# A minibinder against a VapC toxin

The target was a VapC family toxin from a type II toxin-antitoxin system of Lichenihabitans.

Target sequence: MKAVLIDTHALAWGLYASRRLSNVARTTIGEAENVFVSPASLYEMAHKVRLGKWPEMAPFLPNLIDELVEQGIEMVQLDAKICVLAGSMAWPHRDPFDRLLATTALSHAVPIVSADSIFDGIVSRIW

The starting design was a 90-residue minibinder: RLPLFEFGERLSKVLSEFMKWAKKKAKENGDKLPSIDEVAEEIKKRFKKYFSKAKFSEVSAKLVFSVMLYHLSLLKEKLERRARGEEEEE

Predicted structure:
Amino acid sequence: MKAVLIDTHALAWGLYASRRLSNVARTTIGEAENVFVSPASLYEMAHKVRLGKWPEMAPFLPNLIDELVEQGIEMVQLDAKICVLAGSMAWPHRDPFDRLLATTALSHAVPIVSADSIFDGIVSRIW
Amino acid sequence: RLPLFEFGERLSKVLSEFMKWAKKKAKENGDKLPSIDEVAEEIKKRFKKYFSKAKFSEVSAKLVFSVMLYHLSLLKEKLERRARGEEEEE
Repeated sequence: MKAVLIDTHALAWGLYASRRLSNVARTTIGEAENVFVSPASLYEMAHKVRLGKWPEMAPFLPNLIDELVEQGIEMVQLDAKICVLAGSMAWPHRDPFDRLLATTALSHAVPIVSADSIFDGIVSRIW
Repeated sequence: RLPLFEFGERLSKVLSEFMKWAKKKAKENGDKLPSIDEVAEEIKKRFKKYFSKAKFSEVSAKLVFSVMLYHLSLLKEKLERRARGEEEEE
């Protein structure tokens, strides 16, 4: 597998709950030449931590970006085109984070590593 | 250079063992946490045990320490509430 985008929850689970990753997800992430993460996922995590909805990620946030860089994970750009396409895409799913992730994966022509079947039919999904 | 999930697995083991140690020490000392020096030494010991075969940067160690200290602060808060009788109110 050349490159993959990991979704928000798969990224988080890789850090604190790796048993929730499927065997296929683990193999895919471990064998990929490039592992991508979107700034949208970082925003989602920080936002939910601030609201008290994701306490498990709280201790990771201060050092998360540096650790992801250390592991060779690439923070792909969330450019203006991706944002406009995500907001405009003909997909009834309303979650702005999922829409940004789907558009990012499509823009880079990579599958998404995600447990969420909502991506099926929009982006190639690995789980 | 560890894959994300292998880092998480090692971190989980460090956390599990560190928290078992911290809880045991607190019980031995009247629900008081160990000194800062004892905590730092124990975190270093557990980190070395589980991360010794990978090339680590100061970045990885910093993340591990941050996670351990965060969970220790949760334990401290719980013990302080118990001392005030708040944890024993159901």

The site was largely helical. Binder helix 1 lay against the target's Leu11, Gly14, Leu15 and Arg26, while helix 3 ran past the target's Pro59, Phe60, Asn63 and Glu67. Every binding verdict here came from a computed assessment of a predicted structure, and nothing was measured. Each variant carried mutations in the binder and was compared with the reference, the best design up to that point.

## Where helices 1 and 3 met the target

Introducing glutamine in place of Ser60 and alanine in place of Ser66 gave a predicted decline in binding. Gln60 kept the hydrogen bond to the target's Glu67 and added packing there. Ala66, lacking a hydroxyl, lost the bond to the backbone of the target's Pro59. Contacts also shifted along helix 1, so the cause was unclear.

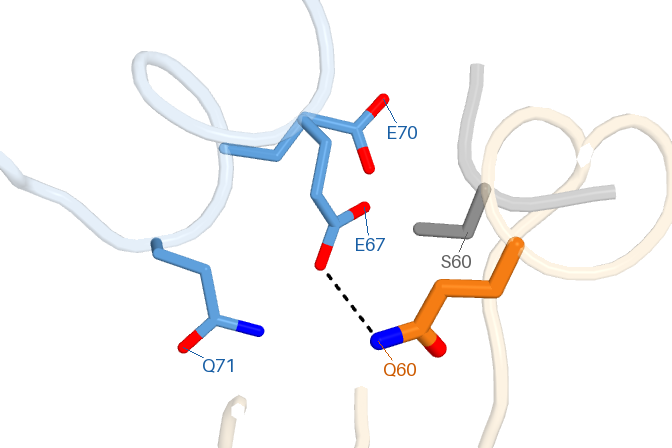
Glutamine in place of Ser60 near the target's Glu67, Glu70 and Gln71, with the old side chain gray, the new one orange and target residues blue. In every panel, a dashed line is a polar contact in that particular model; the discussion ignores those that don't recur across predictions.

The computed binding call for phenylalanine in place of Leu4 and alanine in place of Gly8 was a large loss. Leu4 had packed on the target's Leu11, Gly14 and Leu15, with Gly8 just grazing the latter two. The variant had no reliable pose to show which enlargement mattered.

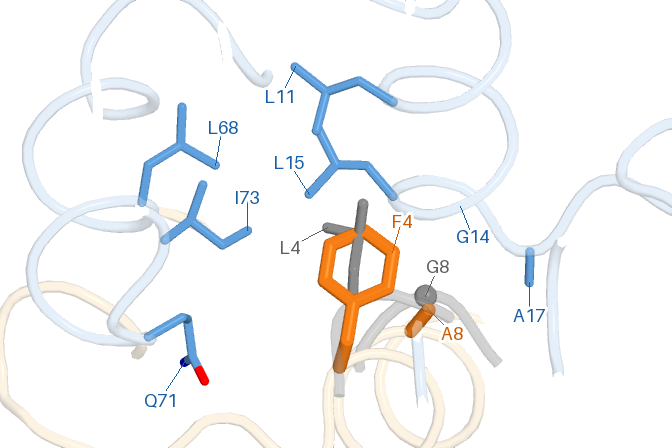
Phenylalanine in place of Leu4 and alanine in place of Gly8, by the target's Leu11, Gly14 and Leu15.

For predicted binding, alanine in place of both Gly8 and Ser66 was very harmful. Again the binder could not be placed with confidence. Ala8 was common to both large losses, suggesting that a methyl group sat poorly where helix 1 passed the target's Gly14 and Leu15.

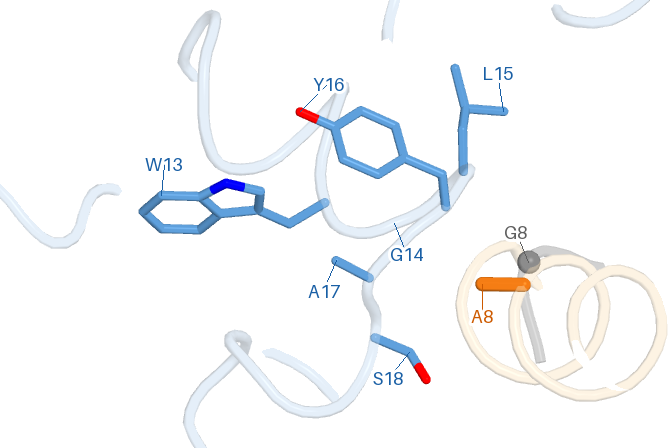
Alanine in place of Gly8, beside the target's Gly14, Leu15 and Tyr16.

With arginine in place of Leu2 and isoleucine in place of Leu63, modelled recognition of the target improved. Leu2 had only brushed the target's Gln71, whereas the long, polar Arg2 packed on the target's Gly30 and hydrogen-bonded to its Glu33 backbone. Ile63 kept leucine's contacts with the target's Phe60, Asn63 and Glu67. The binder's Pro3 and Leu4 gained packing on the target's Gln71, though Ser66 lost its hydrogen bond. The credit could not be divided, and this variant became the reference.

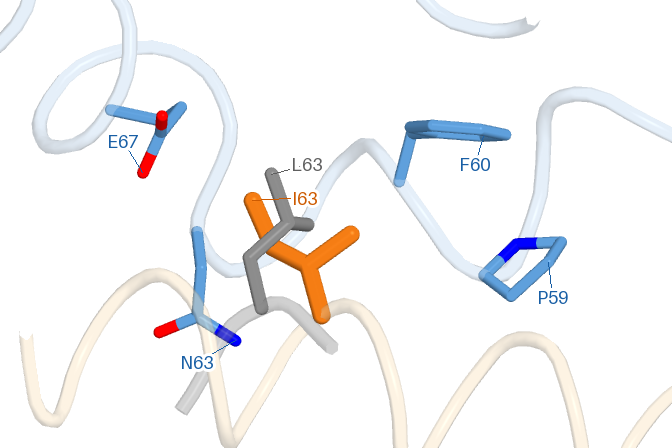
Isoleucine in place of Leu63, among the target's Pro59, Phe60, Asn63 and Glu67.

## The target's Gly14 and Pro59 surfaces

Putting methionine in place of Gly8 and isoleucine in place of Tyr70 brought a steep decline in predicted binding. Gly8 had skimmed the target from Gly14 to Ala17, and the Tyr70 ring had covered the target's Pro55, Glu56 and Pro59. No dependable pose remained, and either the added bulk or the missing ring could have been responsible.

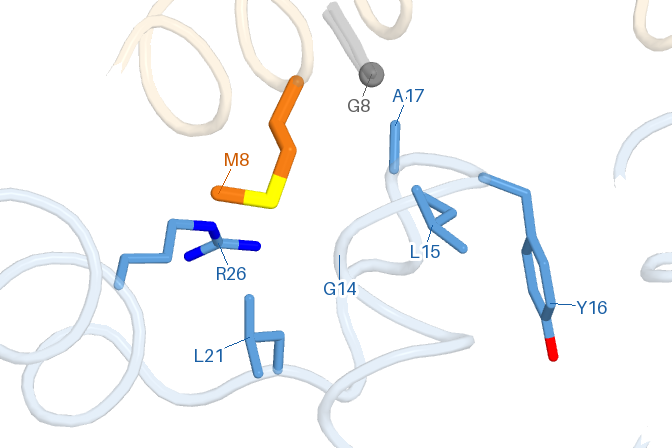
Methionine in place of Gly8, near the target's Gly14, Leu15, Tyr16 and Ala17.

The call for threonine in place of Val67 and aspartate in place of Tyr70 was a large predicted loss. Both original residues had packed on the target's Pro59, and Val67 also on its Phe60. The variant's pose was uncertain, but polar groups plausibly suited this greasy patch poorly, and Asp70 may have repelled the target's Glu56.

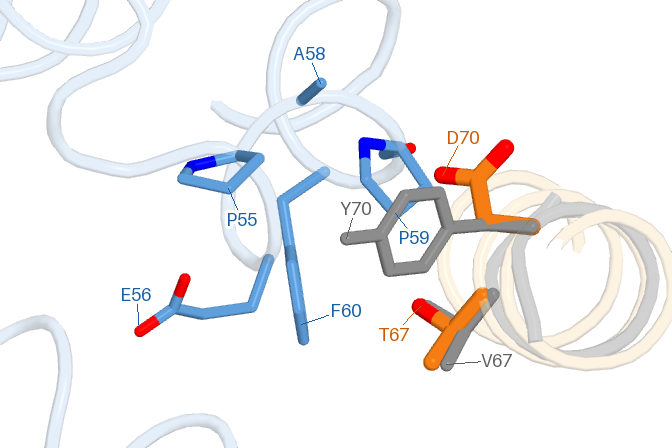
Aspartate in place of Tyr70 and threonine in place of Val67, laid onto the earlier design's pose by the target's Glu56, Pro59 and Phe60.

For modelled binding, glutamate in place of Ser12 and lysine in place of Ser66 were of little consequence. Glu12 traded a hydrogen bond to the target's Tyr16 backbone for a salt bridge with its Arg19. Lys66 still packed on the target's Pro59 and added a hydrogen bond to its Asn63. The new polar contacts may have repaid little more than the cost of shedding water.

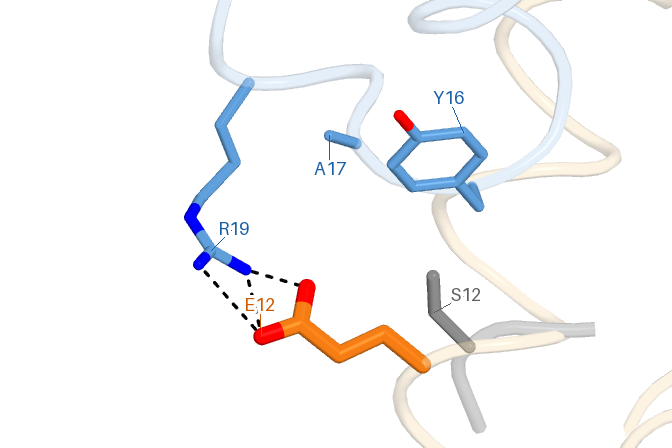
Glutamate in place of Ser12, near the target's Tyr16, Ala17 and Arg19.

In the variant with tyrosine in place of Gly8 and leucine in place of Ile63, predicted recognition was poorer than in the reference. Tyr8 found room, packing on the target's Gly14, Leu15, Glu67 and Gln71 and hydrogen-bonding to that glutamate. However, the binder's Leu4 lost the target's Gly14 and Leu15, as though the ring had displaced it. Leu63 also gave up the target's Asn63.

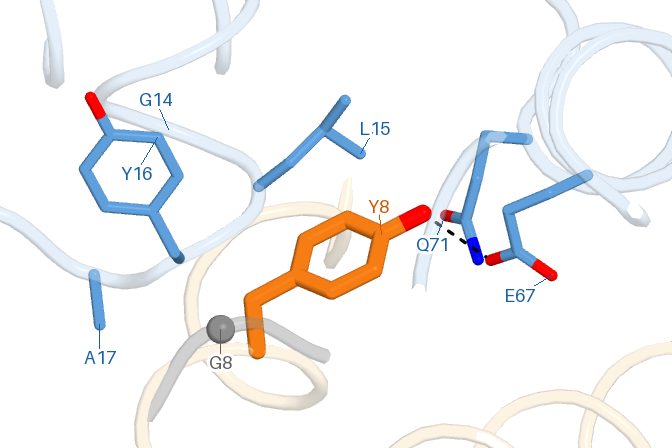
Tyrosine in place of Gly8, with the target's Gly14, Leu15, Glu67 and Gln71.

## The binder's N-terminus and helix 3

Introducing threonine in place of Pro3 and tyrosine in place of Val67 gave no real shift in computed binding. Thr3 made only glancing contact with the target's Gln71, where proline had packed. Tyr67 kept the target's Pro59 and Phe60 and hydrogen-bonded to its Glu56. A larger side chain thus seemed acceptable there, although opposing effects could have cancelled.

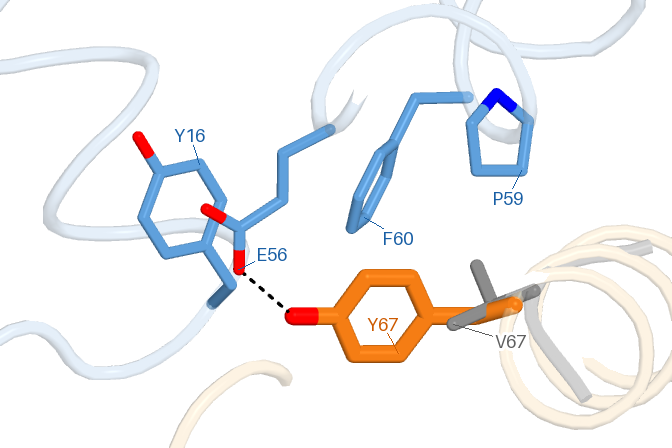
Tyrosine in place of Val67, by the target's Glu56, Pro59 and Phe60.

The predicted call for glycine in place of Pro3 and tyrosine in place of Phe7 was a heavy loss. Gly3 scarcely reached the target's Gln71, while Tyr7 packed on the target's Glu67 as phenylalanine had. These modest changes did not explain the size of the drop. A floppier terminus or a partly buried hydroxyl may have contributed.

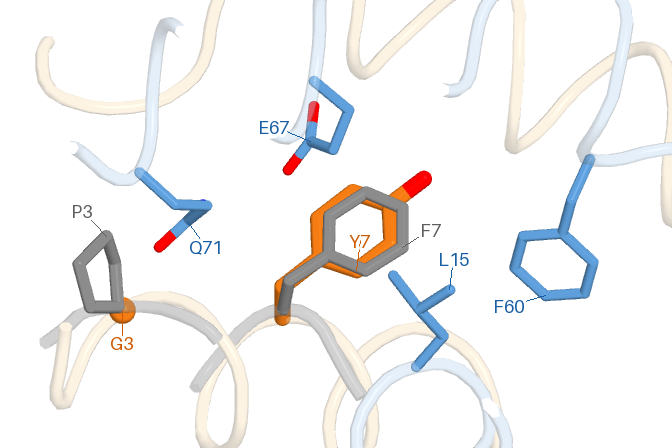
Tyrosine in place of Phe7 and glycine in place of Pro3, near the target's Leu15, Phe60, Glu67 and Gln71.

For expected binding, tryptophan in place of Leu4 and isoleucine in place of Phe5 made little difference. Trp4 spread beyond leucine's footprint into a hydrophobic pocket that included the target's Ile6, Leu11, Val35, Leu68 and Ile73, and hydrogen-bonded to the Leu11 backbone. Ile5 held the target's Leu21 and Ile29 but lost its Gly14 and Arg26. A gain at one position may have offset a loss at the other.

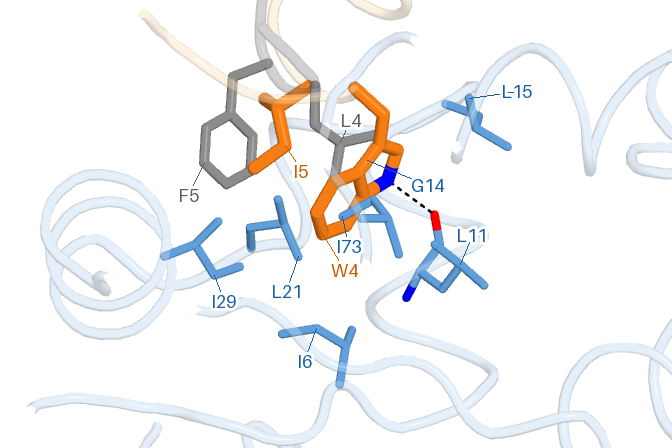
Tryptophan in place of Leu4 and isoleucine in place of Phe5, among the target's Leu11, Leu15, Leu21, Ile29 and Ile73.

With tyrosine in place of Arg2 and phenylalanine in place of Tyr70, predicted recognition roughly equalled that of the reference. Tyr2 packed on the target's Gln71, abandoning arginine's contacts with the target's Gly30 and Glu33. Phe70 covered the same target residues as tyrosine, suggesting that the ring mattered more than its hydroxyl.

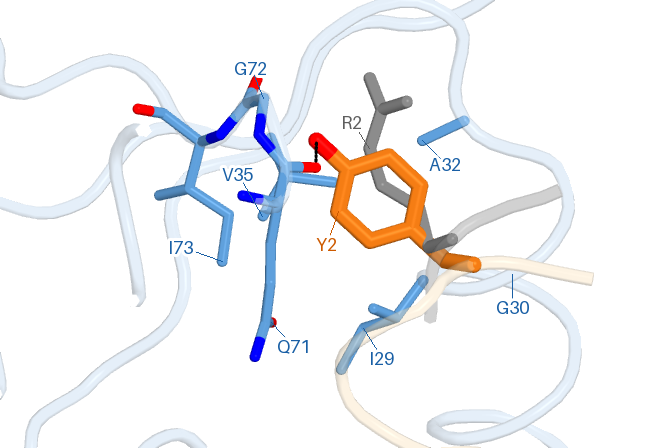
Tyrosine in place of Arg2, near the target's Gly30, Ala32 and Gln71.

Introducing lysine in place of Arg2 and aspartate in place of Val59 produced a sharp decline in predicted binding. No trustworthy pose emerged. Lysine preserved the charge at a position that had just accepted tyrosine, so suspicion fell on Asp59. Valine had packed against the target's Asp66, Glu67 and Glu70, where another carboxylate would probably be repelled.

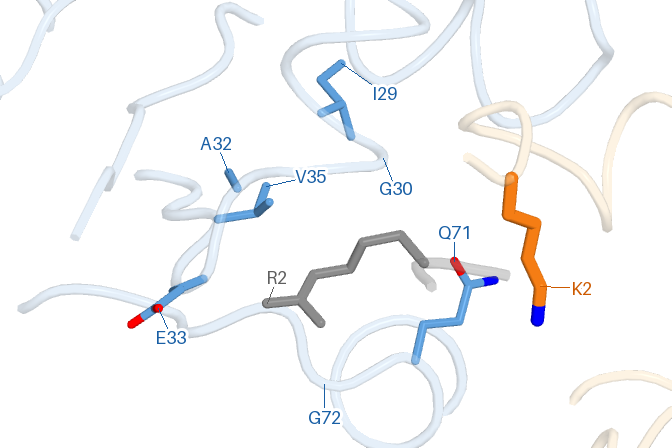
Lysine in place of Arg2, laid onto the earlier design's pose near the target's Gly30, Glu33 and Gln71.

The modelled call for glutamate in place of Arg1 and tryptophan in place of Tyr70 was a loss. Residue 1 only grazed the target's Gly30 in either form. Trp70 kept the target's Pro55 and Pro59 but lost its Glu56. A poorer ring fit or the reversed charge might have been responsible, but the contacts did not settle it.

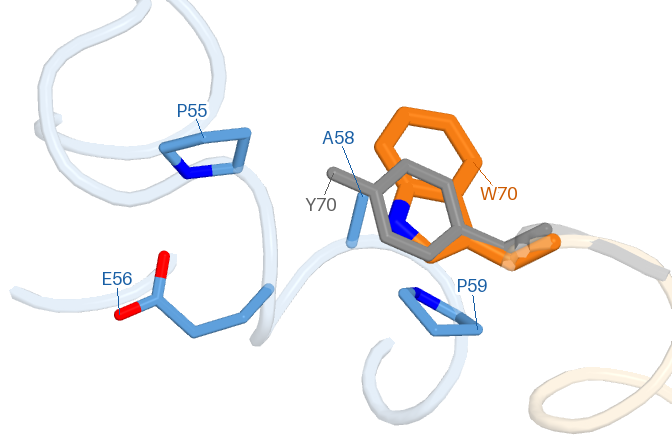
Tryptophan in place of Tyr70, against the target's Pro55, Glu56 and Pro59.

## The first turns of helix 1

For predicted binding, lysine in place of Phe5 and alanine in place of Ser60 were harmful. Phe5 had lain across the target's Gly14, Leu21, Arg26 and Ile29, whereas Lys5 touched only the like-charged Arg26. Ala60 had no hydroxyl to offer the target's Glu67, though its backbone bonded there. Lost hydrophobic cover was a plausible cause.

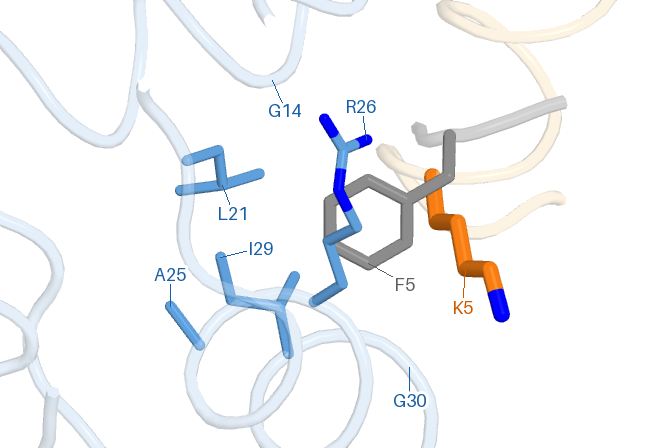
Lysine in place of Phe5, by the target's Leu21, Arg26 and Ile29.

In the variant with phenylalanine in place of Leu4 and alanine in place of Ser66, computed recognition improved over the reference. Phe4 gave up the target's Gln71 but kept its Gly14 and Leu15 and reached its Leu11 and Ile73, apparently filling the hydrophobic pocket better. Ala66 packed on the target's Pro59 like serine, whose hydrogen bond was already gone. Both mutations had earlier fared badly alongside Ala8, which deepened suspicion of that residue. This variant became the reference.

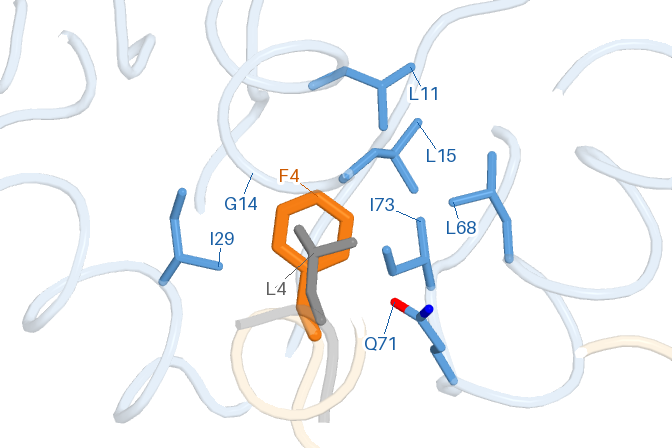
Phenylalanine in place of Leu4, among the target's Leu11, Gly14, Leu15 and Ile73.

Introducing glycine in place of Phe5 and alanine in place of Gly8 gave a large decline in predicted binding. Gly5 made no lasting contact, leaving the target's Leu21 and Ile29 without their ring, and may have weakened the helix. Ala8 packed on the target's Ala17, while the binder's Arg1 lost its hydrogen bonds and Arg2 formed others. Either mutation could have driven the loss.

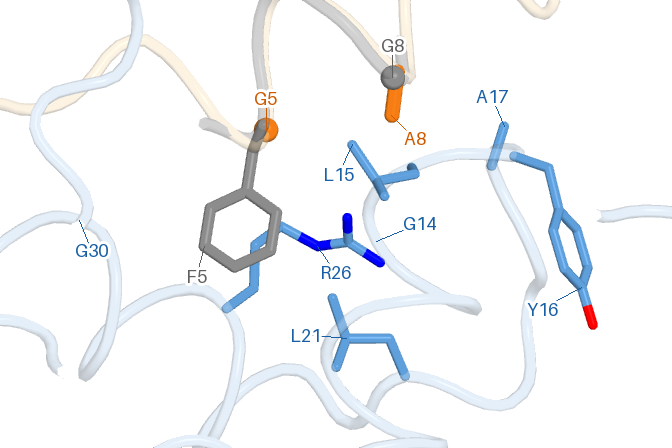
Glycine in place of Phe5 and alanine in place of Gly8, near the target's Gly14, Ala17, Leu21 and Arg26.

## The resulting interface

The best design carried Arg2, Phe4, Ile63 and Ala66. It had a confidently modelled interface and was predicted to bind far better than the starting design.

Final sequence: RRPFFEFGERLSKVLSEFMKWAKKKAKENGDKLPSIDEVAEEIKKRFKKYFSKAKFSEVSAKIVFAVMLYHLSLLKEKLERRARGEEEEE

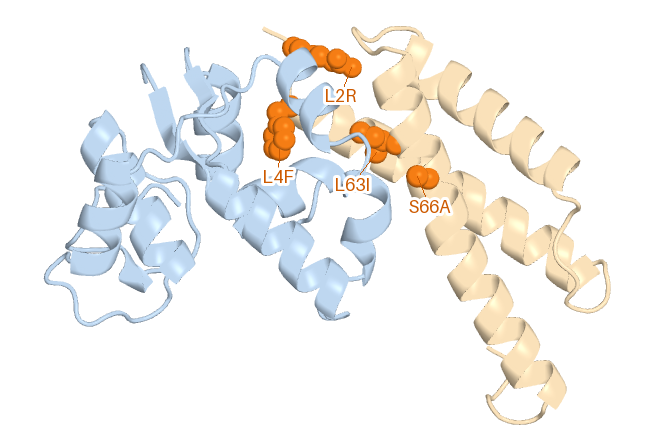
The final complex, with the target pale blue, the binder pale orange and side chains that differ from the start as orange spheres.

Mutations always came in pairs, so preferences at single positions remained inferences. On helix 1, the predictions favored an aromatic residue at binder position 4 for the target's Leu11, Leu15 and Ile73 pocket, and a hydrophobic one at 5 over the target's Leu21 and Ile29. They favored keeping Phe7 and Gly8, since every variant that altered either lost ground.

On helix 3, they favored valine at binder position 59, serine at 60 to bond with the target's Glu67, and isoleucine at 63 against the target's Phe60. The surface around the target's Pro59 suited valine or tyrosine at binder position 67 and tyrosine or phenylalanine at 70, while positions 2 and 66 were more permissive. The predictions argued against acidic side chains facing the target's acidic residues, and against stripping hydrophobic cover from binder positions 5, 67 and 70.